The starting design was an antibody Fv that sat against an HTH hxlR-type domain-containing protein from Eubacteriales.

Target sequence: MEQTELEEFIESIRSSDISGECSVKRALDVVGGKWKLNILTLIVQLDTVRFNEMKRRLYGITNTMLTNSLKELEADKLIKRTQYNEMPLRVEYSLTEKGKSILPVLLELSKWWKQYTTDI

Starting design: VH: QVQLVQSGAEVKKPGASVKVSCKASGYIFTEYSLNWVRQAPRQGLEWMGMINADTGEARYAQKFKDRVTMTRDTSTSTVYMELSSLRSEDTAVYYCARFPVAFEVIPEDYWGQGTLVTVSS VL: DIVMTQTPLSLSVTPGQPASISCRSSESLKYIDGYTYLYWYLHKPGQPPQLLIYLVSNRYSGVPDRFSGSGSGTDFTLKISRVEAEDVGVYYCMQMLQIPPTFGGGTKVEIK

This is the structural model for those sequences.
């Protein structure tokens, strides 16, 4: 797994067209930005969450920033917006299976960063 | 842009059924409920029911509960409202609508163009 | 069901003059989340209903600032500071606190 896969990955980078698209870069574009990772993490903590709860917990986020980030995460199929047949209308956000599948990748990024911070 | 496009006008006899369609575009269909509202001539607006586009679960106004069925087709992003045992009082313009959600800063309200259903003997 | 009562049933207004429409609900429309679930719609001939005001006092996108909403609890008011020809139609208040959501009986606004 470790050395053979890494060698194959490095070779894939070396053989890539410079003007072409890198899978790592596309993945980072999907979860990147100031708020998307924070939103995903919050949904992991709370399982399902409403807009106003996210607004309250994500200090400094504006309604526009939160709305746009949620729409982008929905468009990338990382979260699911569920509207219930109730009045007042109830809406909750949860992770999709695709959204959950990013968590191991985020774990590896976290391990890498913690090792750097600890060694310094 | 969001659009709700309804099927065309219908003329029916008392006792028949009518099925009105509402095709949605410009948003993720399964993430929003759709509502049906009607207006009979010289009458006000009257809510008939709502359907969850994801699950297909519907809630109906008590007045219509025994005569109305709402369904949806996620492959075509279309909601249907079928009203049975039609009476002359059911002559109305029927609207589908996506209602605004309170917590959103920029609430979104969208209505179909309306479908005239005429019930005459 | 929550009953919504509008007054007057009709208004005939000289262009440029103000108009005021009242709506009363049979129960408070304030919910535990702090919002009051009262909406105003305009239904012009040949068009679907258009949202004017949401949550009592907030103007919907594209609605001129001559429209304003106010009220609390069970008593609500829509004001048009200067009625224009394009404002002709039937105005409805609506509650979305409970199923079924319900509309007022409507107020027809006409130009004299």
């Amino acid at each position: 797994m470790e050395q053979t896969e890494l060698e194959e990955f490095i070779e894939s980078i070396r053989s890539s067209d410079i003007s072409g698209e890198c899978s790592v870069k596309r993945a980072l574009d999907v979860v990147g930005g100031k708020w998307k990772l924070n939103i995903l993490t919050l949904i992991v903590q709370l399982d399902t969450v409403r807009f106003n709860e996210m607004k309250r917990r994500l200090y400094g986020i504006t309604n526009t920033m939160l709305t746009n980030s949620l729409k982008e995460l929905e468009a990338d199929k990382l979260i699911k917006r569920t509207q219930y047949n109730e009045m007042p209308l109830r809406v909750e956000y949860s992770l999709t299976e695709k959204g959950k599948s990013i968590l191991p990748v985020l774990l590896e990024l976290s391990k890498w960063w913690k090792q750097y911070t600890t060694d310094i | 842009q969001v659009q709700l496009v309804q099927s065309g006008a219908e003329v029916k006899k008392p006792g028949a059924s009518v099925k009105v369609s509402c095709k949605a575009s410009g948003y993720i269909f399964t993430e929003y409920s759709l509502n049906w509202v009607r207006q009979a001539p010289r009458q006000g607006l009257e809510w008939m029911g709502m359907i969850n586009a994801d699950t297909g679960e519907a809630r109906y106004a008590q007045k219509f509960k025994d005569r109305v069925t709402m369904t949806r087709d996620t492959s075509t992003s279309t909601v249907y409202m079928e009203l049975s045992s039609l009476r002359s009082e059911d002559t109305a313009v029927y609207y589908c609508a996506r209602f605004p959600v309170a917590f959103e800063v920029i609430p979104e309200d969208y209505w179909g163009q309306g479908t005239l259903v005429t019930v005459s003997s | 069901d929550i009953v919504m009562t509008q007054t007057p049933l009709s208004l005939s207004v000289t262009p440029g003059q103000p108009a005021s429409i009242s709506c009363r609900s049979s129960e408070s429309l304030k919910y535990i989340d702090g919002y009051t679930y009262l909406y105003w719609y305009l239904h012009k001939p040949g068009q679907p209903p258009q949202l004017l005001i949401y949550l009592v006092s907030n103007r919907y996108s594209g609605v001129p600032d001559r429209f304003s909403g106010s009220g609390s609890g069970t008593d609500f008011t829509l004001k048009i500071s200067r009625v224009e020809a394009e404002d002709v139609g039937v105005y409805y208040c609506m509650q979305m606190l409970q199923i079924p959501p319900t509309f007022g009986g409507g107020t027809k606004v006409e130009i004299k």

Nothing was measured in a laboratory: all structures and outcomes were computed. Binder residues are marked HC (heavy chain) or LC (light chain), and unmarked residues belong to the target. Numbering runs sequentially along each chain.

The first two heavy-chain loops followed the target from Lys80 to Asn85, while CDR-H3 reached Leu89, Val91 and the neighboring helices. Salt bridges joined HC Asp54 to Lys80, HC Glu104 to Arg81 and HC Glu108 to Lys71. The light chain gathered around the loop bearing Met87 and Pro88.

## Step 1: HC Asn52

With HC Asn52 changed to Asp, binding was predicted to be poorer. The CDR-H2 asparagine had hydrogen-bonded to the Gln83 backbone, whereas aspartate only grazed Gln83 and Asn85. The site probably needed the amide's hydrogen-bond donor, which a carboxylate lacks. The start remained the working design.

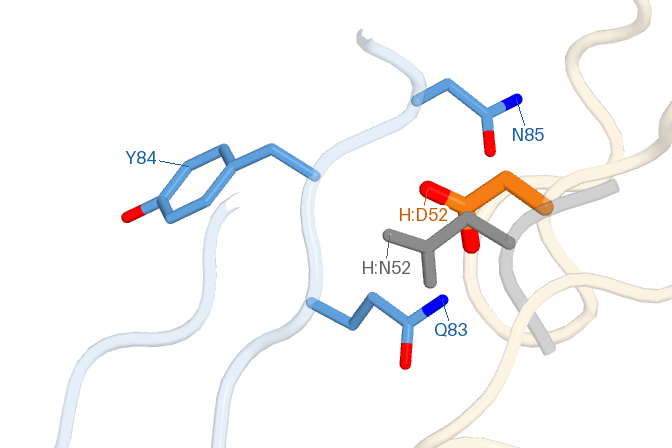
HC Asn52 to Asp beside Gln83, Tyr84 and Asn85, with the old side chain gray, the new one orange and target residues blue. The close-ups each come from a single predicted structure, whose polar contacts are dashed; the text counts only contacts that most of the models share.

## Step 2: HC Val105

Changing HC Val105 to Gly enhanced predicted affinity and was carried forward. This CDR-H3 valine had rested on Asn63, which glycine scarcely reached. Elsewhere, HC Ser33 gained a backbone hydrogen bond to Gln83, HC Phe99 met Met87 and HC Glu104 settled against Arg81, although HC Phe103 left Phe51. Less bulk or a freer backbone may have let the loops seat better.

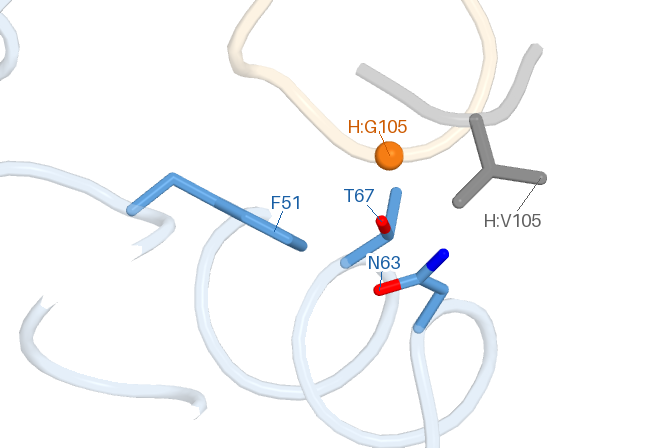
HC Val105 to Gly near Phe51, Asn63 and Thr67.

## Step 3: HC Tyr32 and HC Phe103

HC Tyr32 to Gln, together with HC Phe103 to Tyr, brought a computed loss in affinity, and neither was kept. In CDR-H1, glutamine gave up the ring's packing against Arg81. In CDR-H3, tyrosine only brushed target Asn52, where phenylalanine had rested. HC Glu31 also lost a hydrogen bond to the Arg81 backbone. Either change could have been responsible.

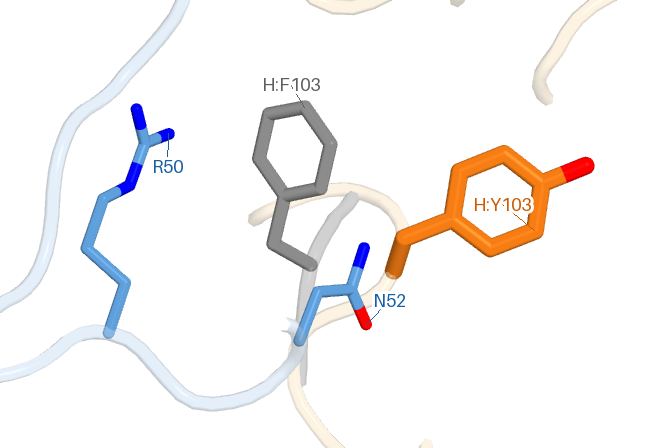
HC Phe103 to Tyr beside target Arg50 and Asn52.

## Step 4: HC Phe103

Between the working design and the variant changing HC Phe103 to Asp, the better predicted binder was the variant, which took its place. Phenylalanine had simply leaned on target Asn52. Aspartate hydrogen-bonded to that residue's side chain and backbone and formed a salt bridge with Arg50, packing against both. A small carboxylate apparently suited this polar, positively charged patch better than a ring.

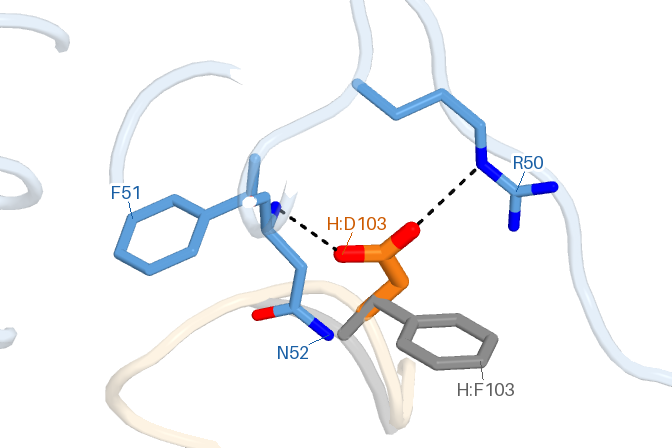
HC Phe103 to Asp with target Arg50, Phe51 and Asn52.

## Step 5: HC Glu31 and HC Ser33

When HC Glu31 to Ser and HC Ser33 to Leu were applied in CDR-H1, predicted binding went up, and both were retained. Serine replaced a like-charge encounter with Glu74 by a hydrogen bond, keeping one of the two hydrogen bonds to Arg81. Leucine traded a hydrogen bond to Asn85 for packing on Gln83 and Asn85, and HC Met50 gained contact with Glu86. Relieved repulsion and fuller packing were both plausible causes, but could not be separated.

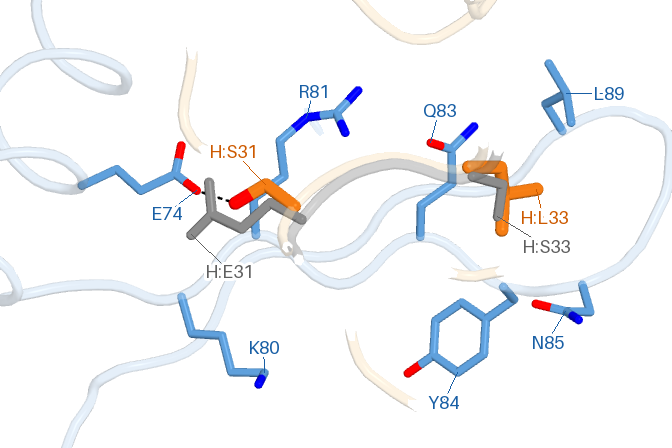
HC Glu31 to Ser and HC Ser33 to Leu near Glu74, Arg81, Gln83 and Asn85.

## Step 6: HC Tyr32 and HC Arg59

The modeled complex suggested that HC Tyr32 to Glu with HC Arg59 to Trp loosened binding, so the pair was dropped. Glutamate formed a salt bridge with Arg81 in place of the ring's packing. Tryptophan, in CDR-H2, still lay against Asn85 but lacked arginine's hydrogen bond to its backbone, and HC Met50 left Glu86. The new charge pair apparently did not repay these losses.

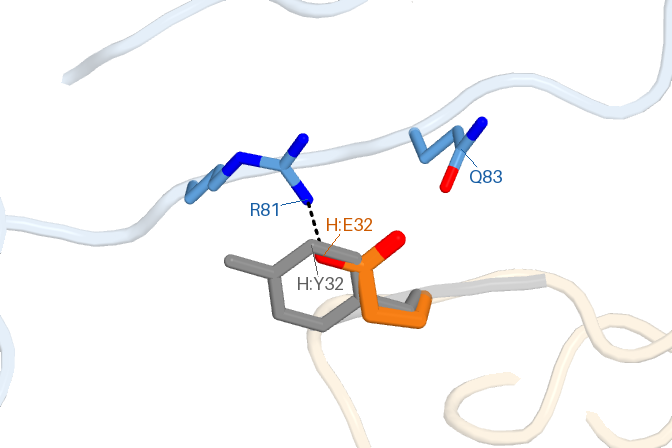
HC Tyr32 to Glu beside Arg81 and Gln83.

## Step 7: LC Leu97

With LC Leu97 changed to Tyr, binding was expected to be comparable, and leucine stayed. The larger CDR-L3 side chain only skimmed Pro88, where leucine had packed, and HC Arg59 eased off Asn85. Other light-chain residues around Pro88 may have cushioned the loss.

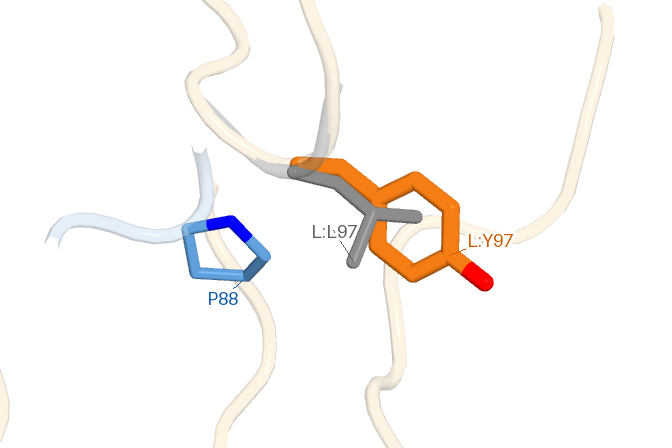
LC Leu97 to Tyr beside Pro88.

## Step 8: HC Asn35

Changing HC Asn35 to Asp was neutral for predicted affinity and was not adopted. Both side chains lay at the fringe of Met87, so this CDR-H1 position offered little direct contact. Packing of HC Arg59 on Asn85 and LC Met96 on Met87 lapsed without evident cost.

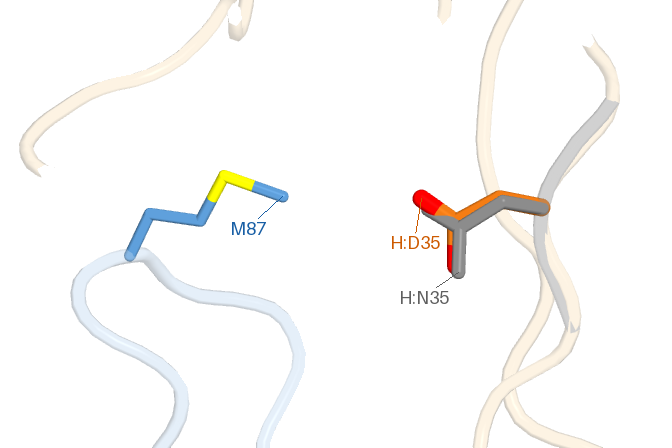
HC Asn35 to Asp near Met87.

## Step 9: HC Asp103 and HC Gly105

HC Asp103 to Trp, combined with HC Gly105 to Asn, gave a predicted loss in affinity and was set aside. Tryptophan forfeited the salt bridge to Arg50 and the hydrogen bonds to target Asn52, while the new asparagine hardly reached Phe51. HC Met50 and HC Arg59 also lost packing. Removing the carboxylate seemed the likeliest cause, though replacing glycine may have contributed.

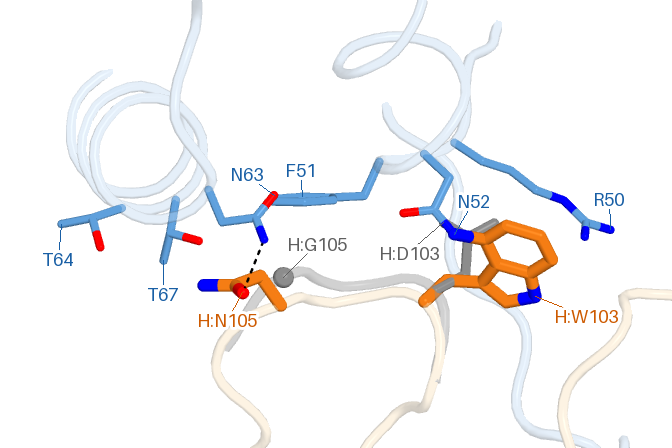
HC Asp103 to Trp and HC Gly105 to Asn near target Arg50, Phe51, Asn52 and Asn63.

## Step 10: HC Leu34 and HC Ala58

Of the working design and a variant with HC Leu34 to Ile and HC Ala58 to Pro, neither was predicted to bind better, so the working design stood. The first position had no consistent target contact and the second only grazed Asn85, both before and after.

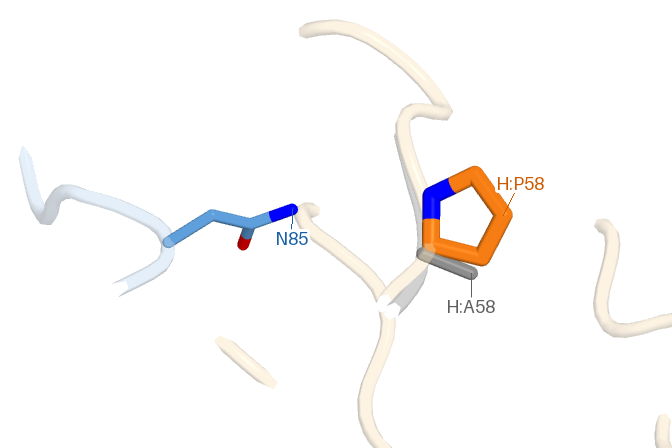
HC Ala58 to Pro near Asn85.

## Step 11: LC Tyr31 and LC Met96

When LC Tyr31 to Phe and LC Met96 to Leu were applied, computed binding stayed flat, and neither was kept. The CDR-L1 ring still covered Pro88 without its hydroxyl, and leucine in CDR-L3 took over the contact with Met87. Nonpolar surface seemed sufficient at both sites.

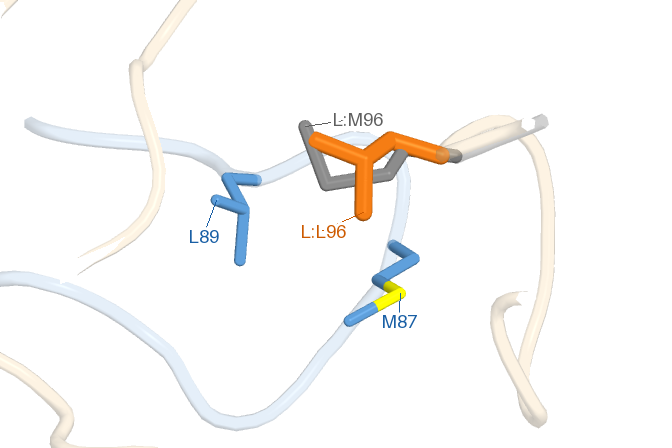
LC Met96 to Leu beside Met87 and Leu89.

## Step 12: LC Tyr35

Modeling suggested that LC Tyr35 to Leu left binding unchanged, and tyrosine remained. This CDR-L1 residue had hydrogen-bonded to target Asn52, whereas leucine made no lasting contact. The bond appeared dispensable, perhaps because HC Asp103 also held that residue.

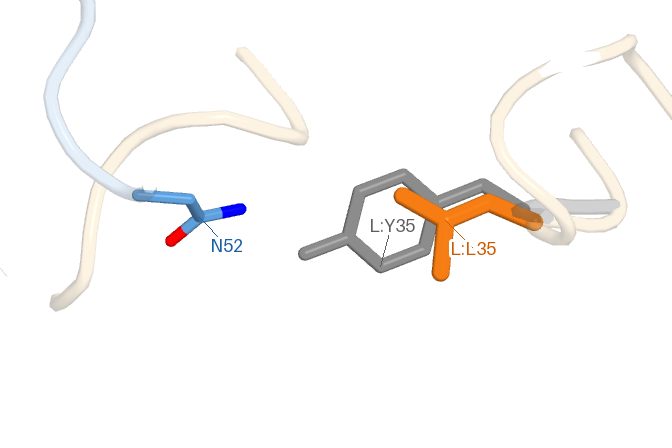
LC Tyr35 to Leu near target Asn52.

## Step 13: HC Ser31

With HC Ser31 changed to Lys, binding was predicted to be poorer, and serine was kept. Lysine replaced the hydrogen bond to Glu74 with a salt bridge but no longer packed on Arg81. HC Asp54 lost its salt bridge to Lys80, HC Ile28 left Glu74 and HC Arg59 eased off Asn85. Accommodating the long side chain probably cost more than its complementary charge returned.

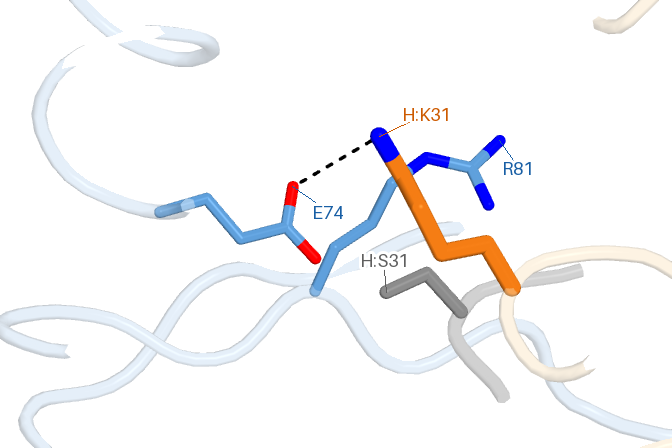
HC Ser31 to Lys with Glu74 and Arg81.

## Step 14: LC Ile99

Changing LC Ile99 to Val was neutral for modeled affinity and was not carried forward. The shorter CDR-L3 side chain let go of Glu86 but stayed on Met87, suggesting that the Glu86 contact added little.

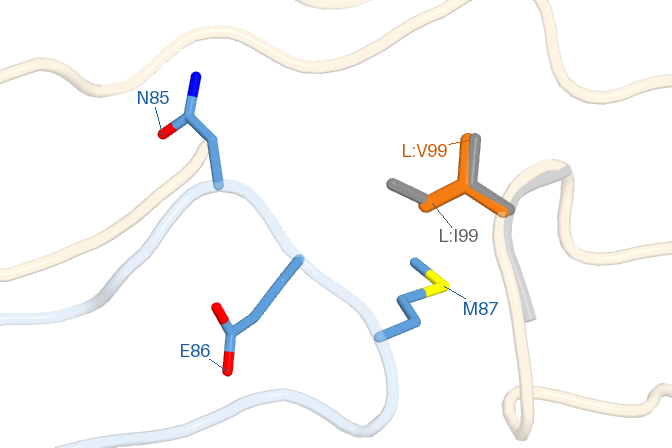
LC Ile99 to Val beside Asn85, Glu86 and Met87.

## Step 15: HC Leu33

HC Leu33 to Thr made no real difference to predicted affinity, and leucine stayed. Threonine kept the backbone bond and packing at Gln83 and added a side-chain hydrogen bond there, but lost the packing on Asn85. HC Phe99 met Met87 as HC Met50 left Glu86. These exchanges seemed to balance.

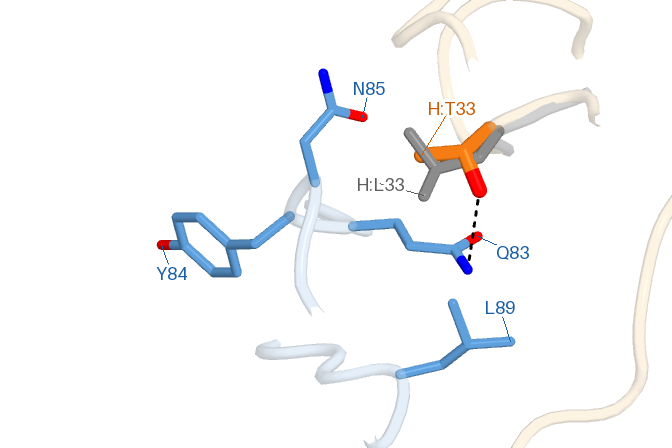
HC Leu33 to Thr near Gln83, Tyr84, Asn85 and Leu89.

## Step 16: HC Ile28

Between the working design and the variant changing HC Ile28 to Leu, the prediction favored neither, so isoleucine remained. Both isomers lay against Glu74 from CDR-H1, and their branching appeared unimportant.

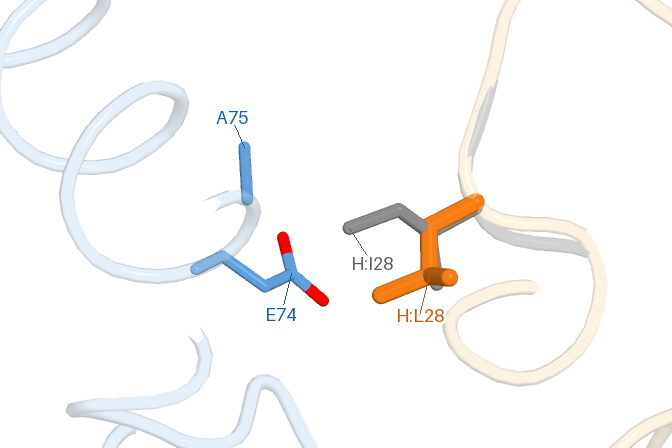
HC Ile28 to Leu beside Glu74 and Ala75.

## The resulting design and the target's preferences

The best design emerged from step 5 and was predicted to bind far better than the start. It carried HC Glu31 to Ser, HC Ser33 to Leu, HC Phe103 to Asp and HC Val105 to Gly, and its interface was modeled with confidence.

Final design: VH: QVQLVQSGAEVKKPGASVKVSCKASGYIFTSYLLNWVRQAPRQGLEWMGMINADTGEARYAQKFKDRVTMTRDTSTSTVYMELSSLRSEDTAVYYCARFPVADEGIPEDYWGQGTLVTVSS VL: DIVMTQTPLSLSVTPGQPASISCRSSESLKYIDGYTYLYWYLHKPGQPPQLLIYLVSNRYSGVPDRFSGSGSGTDFTLKISRVEAEDVGVYYCMQMLQIPPTFGGGTKVEIK

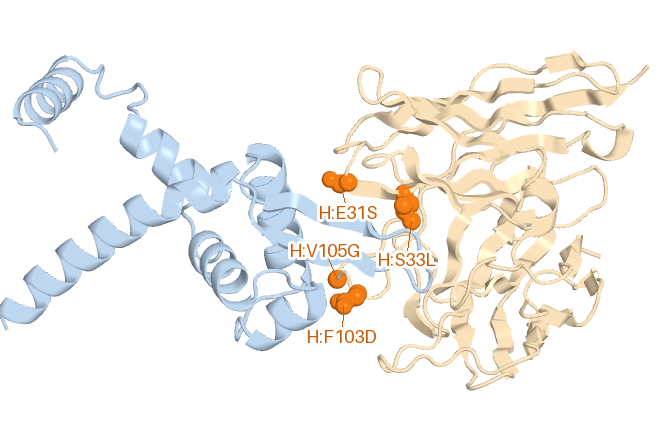
The whole final complex, with the target pale blue, the binder pale orange and side chains that differ from the start as orange spheres.

The predictions favored acidic side chains facing the target's basic ones: HC Asp103 at Arg50 and target Asn52, alongside the unvaried HC Asp54, HC Glu104 and HC Glu108. They also favored glycine at HC 105. Along Glu74 and the stretch from Arg81 to Asn85, the preferred set was a small polar residue at HC 31, tyrosine at HC 32, leucine or threonine at HC 33, an amide at HC 52 and arginine at HC 59, although HC 32 and HC 59 were varied only in paired changes. Nonpolar contacts completed the interface, with HC Val101 on Leu89 and Val91 and a tolerant light-chain surface around Met87 and Pro88.

The predictions argued against aromatic rings at HC 103, aspartate at HC 52 and long charged side chains at HC 31. A new salt bridge was favored when it came with packing and hydrogen bonds, and disfavored in variants that gave up several established contacts along the way.